# Side-chain swaps in a minibinder against a Runella LytTR-type protein

The target was the HTH LytTR-type domain-containing protein from Runella.

Target sequence: MNNLSSLLSPAVSPDYLELVNLKRSFFIRTEDVIFIQADVNYVRIVTKTGKVFVQAKTLKSYEQLLKKTSFVRTHKSYLVNFHHFAGYQITDGGTFIQLLDGKKVPVSKRRRQYVQTSVSQKQNGVN

Starting binder sequence: DKRGALIAALAELILRALDILDKYNVKKNADILFFMRGGEIKMRANPDFSPEVLKALRDLFEEVKEKLKKAIEAYEAAQQ

This is the structural model for those sequences.
Amino acid sequence: MNNLSSLLSPAVSPDYLELVNLKRSFFIRTEDVIFIQADVNYVRIVTKTGKVFVQAKTLKSYEQLLKKTSFVRTHKSYLVNFHHFAGYQITDGGTFIQLLDGKKVPVSKRRRQYVQTSVSQKQNGVN
Amino acid sequence: DKRGALIAALAELILRALDILDKYNVKKNADILFFMRGGEIKMRANPDFSPEVLKALRDLFEEVKEKLKKAIEAYEAAQQ
Repeated sequence: MNNLSSLLSPAVSPDYLELVNLKRSFFIRTEDVIFIQADVNYVRIVTKTGKVFVQAKTLKSYEQLLKKTSFVRTHKSYLVNFHHFAGYQITDGGTFIQLLDGKKVPVSKRRRQYVQTSVSQKQNGVN
Repeated sequence: DKRGALIAALAELILRALDILDKYNVKKNADILFFMRGGEIKMRANPDFSPEVLKALRDLFEEVKEKLKKAIEAYEAAQQ
């Protein structure tokens, strides 16, 4: 087992995420993750190279792990890495975060204020 | 940091832009895009918004851009 996750305190974000495939573990850089999407009983971790990793963990567990990072929960099903933020669009159908790879991720109406508060707190170094 | 300041500015833009649309009772064709180009924030808004809405959005955008410029300058000075 790689100890990078165990080296991180609650106040410091992990530089790498430990993932599991067929009972083997490996690591990806946290900065390469664009967003994490919940899908019923697992999550899809989407990276800037286009590779997608499926993990049998909850979106909530990743939100907790990444709470001191640029990741913000924008929707019940999306945890977004604002490091890859490219734009923000308002439409009649809702609001969306535009990411550097061209993907768009929704921001739920209930979480619009939360996104602003979370980003402001991360900017000020307060969680 | 410069990235965090930029993101905070965009979050402010979004919330205040939504407040403007609500204030002027804009219910359809609400199309506004805030995006990054060359390290700067840009805005594209539906040109068919009323003059009052367009002015309010442009005033908001310029205010936030100025705040961002000052925040980045302060951050860069502290790193010296």

All structures and binding effects described here were predicted by computation, and none was measured at the bench.

## L10R and L18F

The first variant made two swaps in the binder's first helix, L10R and L18F, and predicted binding was far weaker than for the starting design. L10 had rested against target F85, and L18 against target I90 and R112. No reliable pose emerged. A charge beside F85 may have been costly, although L18F could also have contributed.

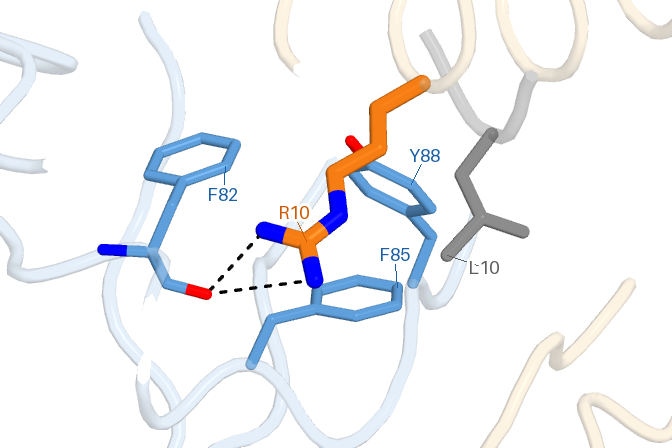
L10R near target F82, F85 and Y88, with the old side chain gray, the new one orange and target residues blue. The close-ups each come from a single predicted structure, whose polar contacts are dashed; only those that persist from model to model count as bonds in the text.

## L10V and F34V

Pairing L10V with F34V, in the binder's first strand, was predicted to be strongly deleterious. F34 had shared a backbone hydrogen bond with target Y88, and the variant could not be placed with confidence. Valine can make the same backbone bond, so lost bulk, here or against target F85, seemed the likelier cause.

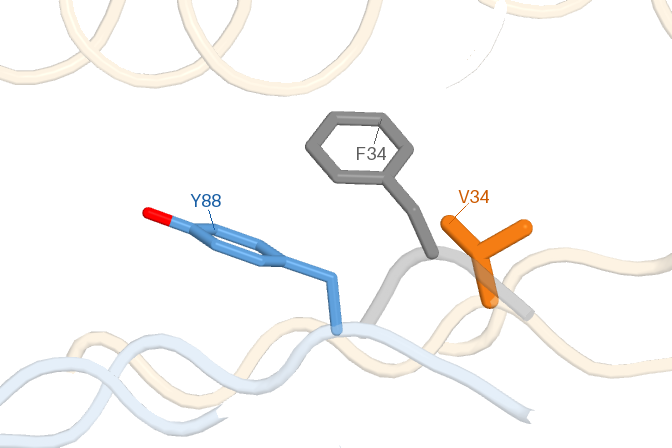
F34V beside target Y88.

## I7H and I14L

The helix swaps I7H and I14L were predicted to be neutral. In a shifted pose, H7 kept target F82 but exchanged V119 for S70 and V72, while L14 kept target Y88 and I90 and added T95. Binder L10 and F34 gained contacts as R3, A5 and A11 lost some, perhaps balancing out. The starting design remained the best design so far.

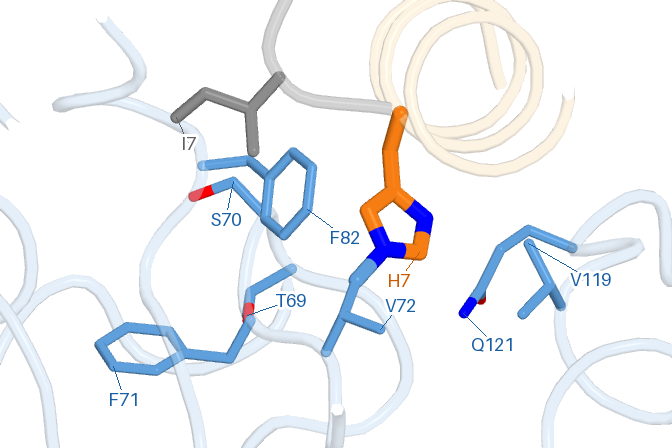
I7H near target S70, V72, F82 and V119, with the old binder laid onto the new pose.

## D31S and F35W

With the strand swaps D31S and F35W, predicted affinity decreased sharply. D31 had hydrogen-bonded to target Q89, whereas F35 had only grazed target A86 and G87. Without a dependable model of the complex, any harm from the shorter serine could not be separated from that of the larger tryptophan.

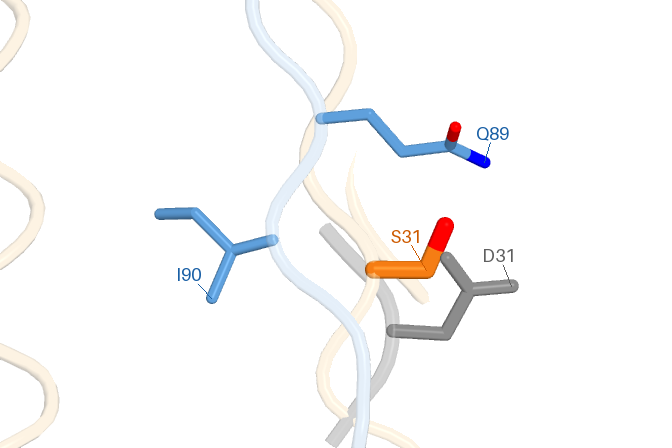
D31S next to target Q89 and I90.

## R3Y and I32Y

The variant carrying R3Y and I32Y underperformed badly in silico. On the helix, R3 had hydrogen-bonded to the backbone of target F82 and H83. On the strand, I32 had met target I90 through both backbone and side chain. The new pose was uncertain, but tyrosine plausibly lacked arginine's multiple donors at one site or was too large at the other.

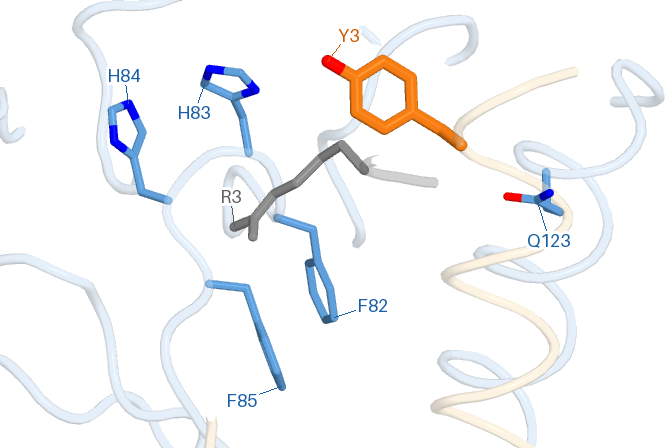
R3Y near target F82, H83 and F85, with the variant laid onto the earlier pose.

## A30S and D31F

A30S and D31F, where a binder loop enters the strand, were predicted to destabilize the complex severely. The backbone of A30 had bonded to target D92, and D31 to target Q89. No convincing arrangement was found. An aromatic ring may have suited this polar edge poorly, though neither swap was tested alone.

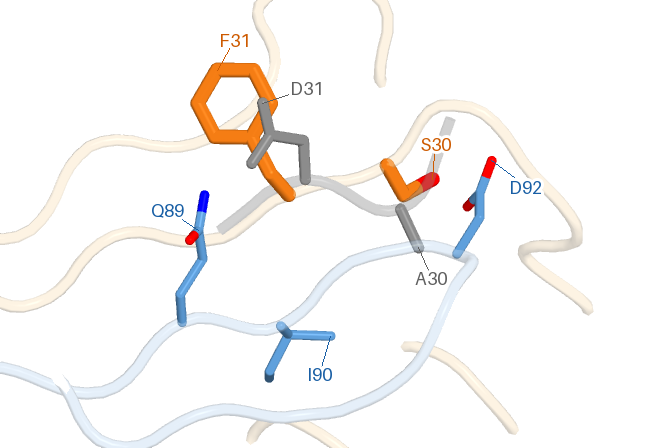
A30S and D31F near target Q89, I90 and D92, with the variant superimposed on the earlier pose.

## D31F and F34I

Combining D31F with F34I also gave much weaker predicted binding. The original residues had bonded to target Q89 and Y88, respectively, and their replacements could not be positioned reliably. Suspicion of D31F grew, but the loss of the F34 ring was an equally plausible cause.

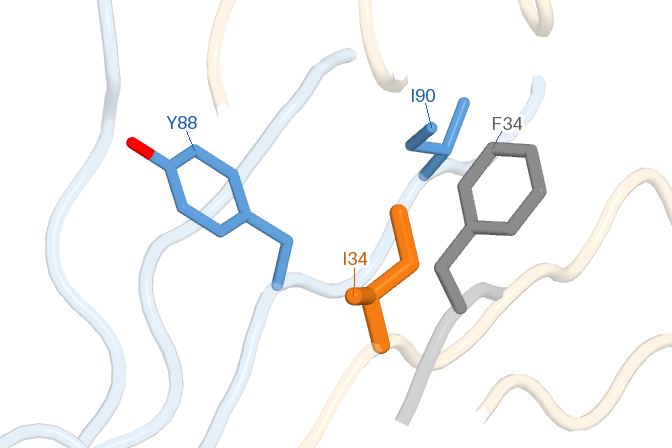
F34I beside target Y88 and I90.

## I32F and L33F

The adjacent strand swaps I32F and L33F were predicted to be highly deleterious. I32 had lain against target I90 and L33 against target Q89. The variant had no trustworthy pose. Both aromatic replacements of I32 had now accompanied large losses, suggesting limited room where the strands paired.

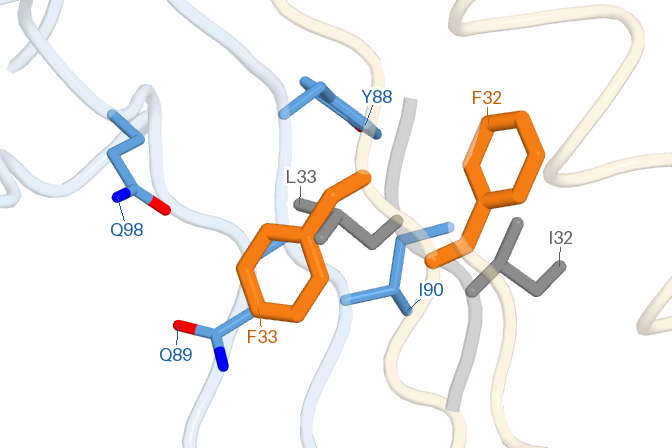
I32F and L33F among target Y88, Q89, I90 and Q98.

## I7V and L15N

Predicted affinity decreased with the helix swaps I7V and L15N. V7 touched target V72 instead of F82 and V119, and N15 kept target R112 but lost Q113 and Q116. The binder shifted, and its R3 left target H83 and bonded to the backbone of K67. Reduced nonpolar surface probably seated the helix less well.

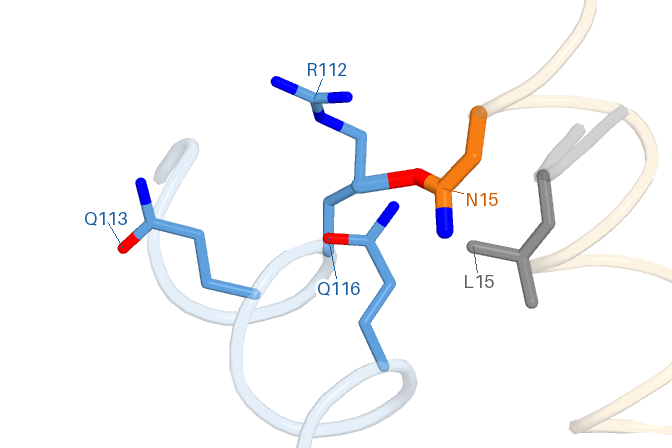
L15N facing target R112, Q113 and Q116.

## L10Y and L15R

L10Y with L15R was predicted to destabilize the complex greatly. The leucines had covered target F85 and the R112, Q113 and Q116 patch, and no credible pose remained. Tyrosine may have crowded F85, or the arginine may have been repelled by R112. The starting design was still the best design so far.

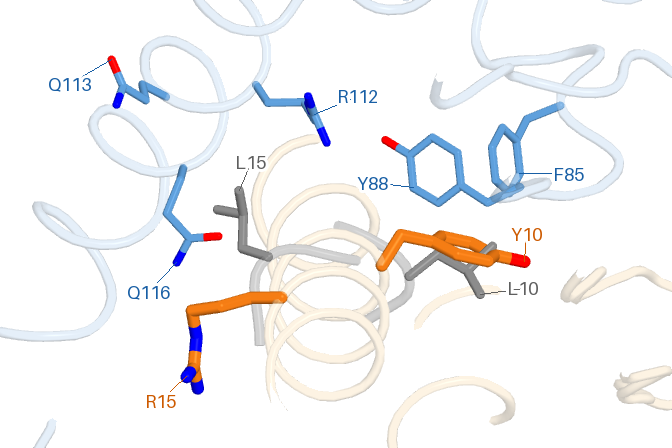
L10Y and L15R with target F85, Y88, R112, Q113 and Q116.

## D1S and I14M

A variant with D1S at the N-terminus and I14M in the helix outperformed the starting design in silico by a wide margin. Binder position 1 only brushed target Q123 before and after. I14 had contacted target Y88 and I90, whereas M14 reached Y88, T95 and R112. Binder M36 also gained target F85, while A5 lost its backbone bond to Q123.

The longer, flexible methionine plausibly fitted better between the target's strands and helix, although its effect was not isolated from D1S. Both swaps were carried forward.

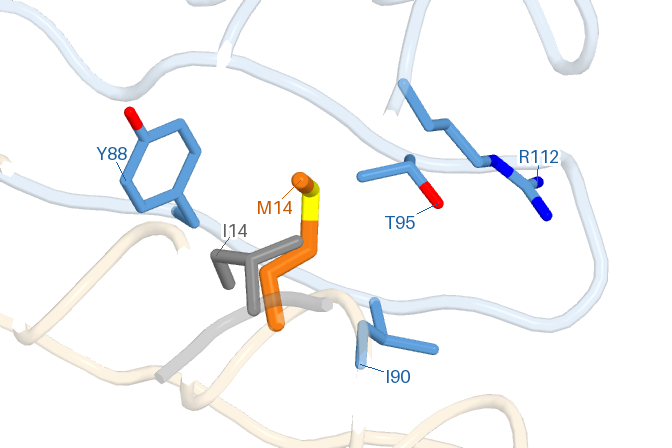
I14M among target Y88, I90, T95 and R112.

## A30I and D31T

Added to the new best design so far, A30I and D31T were predicted to be neutral. I30 kept the backbone bonds to target D92 and added packing against I90, T91 and D92, while T31 gave up the hydrogen bond to target Q89. The effects may have cancelled, or both may have been small. Neither swap was kept.

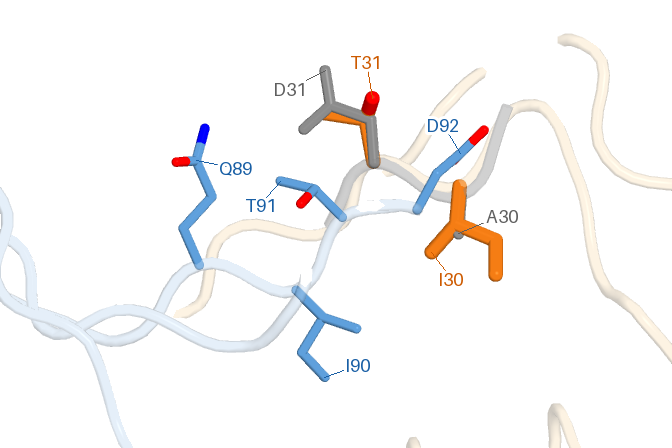
A30I and D31T along target Q89, I90, T91 and D92.

## A11T and L33N

Predicted affinity increased with A11T in the helix and L33N in the strand. T11 retained alanine's contacts with target Y88 and Q116, added V115 and hydrogen-bonded to Y88. N33 stayed against target Q89 and formed a hydrogen bond to Q98. Elsewhere, binder A30 gained target T91, while R3 and L15 lost packing against target H83 and Q113, respectively.

Each swap gave a polar target side chain a partner, so either could explain the gain. Both joined the best design so far.

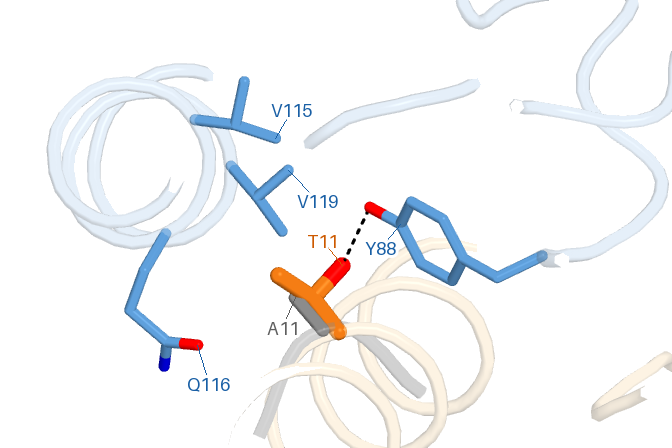
A11T near target Y88, V115, Q116 and V119.

## A30I and G39D

The loop swaps A30I and G39D left predicted binding about the same. I30 extended alanine's packing on target T91 to I90 and D92, but binder I32 lost its packing on I90, possibly offsetting this. Position 39 had no lasting contact with the target before or after. The variant was set aside.

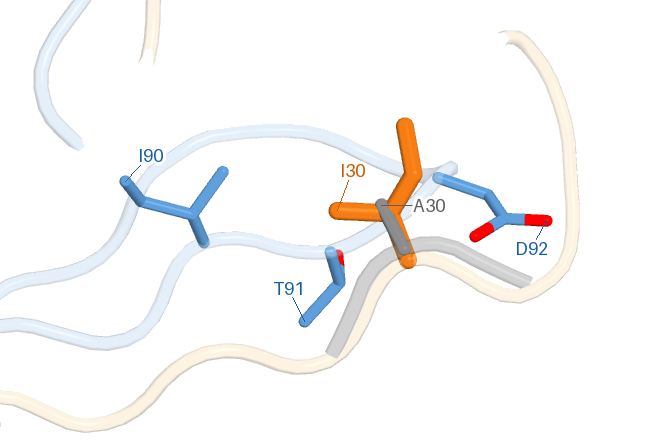
A30I beside target I90, T91 and D92.

## L18H and A30H

Two histidines, L18H and A30H, were together predicted to be neutral. H18 preserved leucine's contacts with target I90 and R112 and hydrogen-bonded to T95 and R112, while H30 spread from target T91 onto I90 and D92. The added contacts did not explain the unchanged result, and the swaps were not retained.

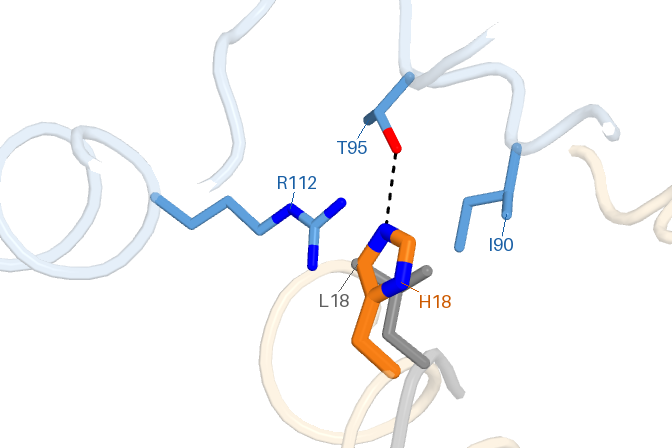
L18H with target I90, T95 and R112.

## L15I and D31N

Predicted affinity held roughly steady with L15I and D31N. Like leucine, I15 lay against target R112 and Q116, as might be expected of a nonpolar residue of equal size. Binder D31 by now made only glancing contact, as did N31, so its charge appeared dispensable. The best design so far stayed unchanged.

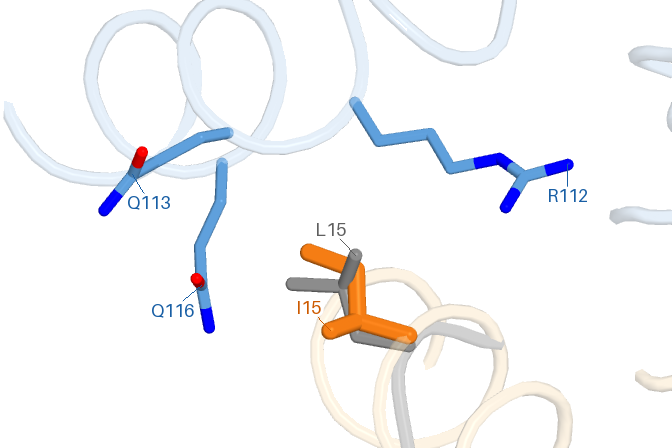
L15I facing target R112, Q113 and Q116.

## I7L and A8G

The helix swaps I7L and A8G were predicted to be neutral. L7 occupied the same target patch as isoleucine (F82, F85 and V119), and position 8 only skimmed V119 either way. Binder T11 lost contact with target V115 at no evident cost. Neither swap was adopted.

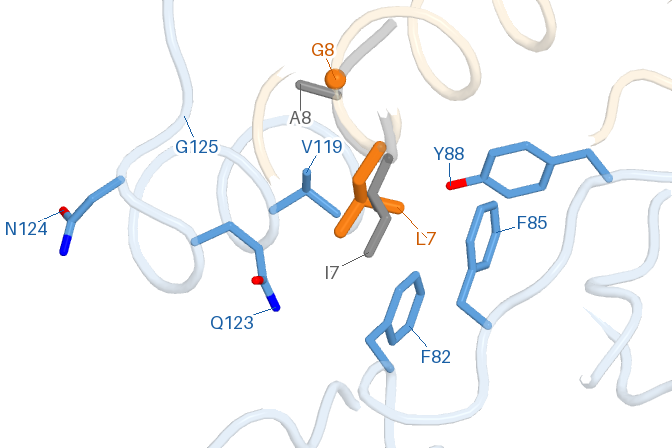
I7L and A8G near target F82, F85, Y88 and V119.

## The design with D1S, A11T, I14M and L33N

The best design overall carried D1S, A11T, I14M and L33N. Its predicted binding was far stronger than that of the start, and its interface was modelled with confidence.

Final sequence: SKRGALIAALTELMLRALDILDKYNVKKNADINFFMRGGEIKMRANPDFSPEVLKALRDLFEEVKEKLKKAIEAYEAAQQ

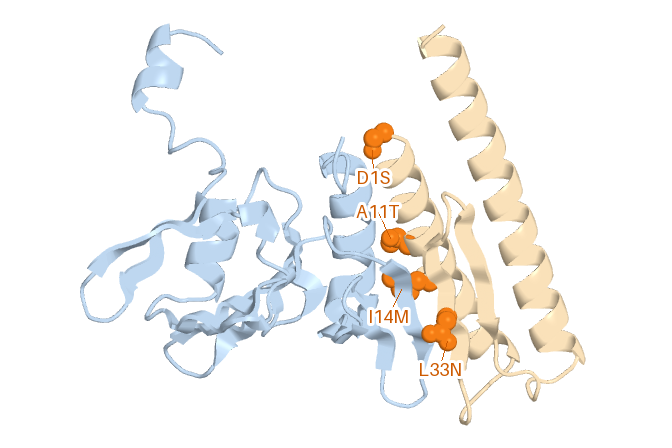
The whole final complex, with the target pale blue, the binder pale orange and side chains that differ from the start as orange spheres.

## What the predictions favored

Along the binder helix, the predictions favored aliphatic side chains: isoleucine or leucine at 7 against target F82, F85 and V119, leucine at 10 against target F85 and Y88, and leucine or isoleucine at 15 against target R112 and Q116. Both gains included a swap beside target Y88, giving a flexible methionine at 14 and a small, hydrogen-bonding threonine at 11. Binder R3 bonded to the target backbone at F82, H83 and F85, and position 18 accepted leucine or histidine.

The binder strand paired through the backbones of I32, F34 and M36 with target I90, Y88 and A86, while asparagine at 33 reached target Q98. The backbones of binder N29 and A30 held target D92. Position 30 tolerated isoleucine or histidine, and 31 threonine or asparagine, without net benefit.

Because swaps came in pairs, individual blame remained uncertain. The predictions nevertheless argued against replacing binder R3, L10 or F34, putting asparagine or arginine at 15, or adding aromatic bulk at strand positions 31, 32, 33 and 35.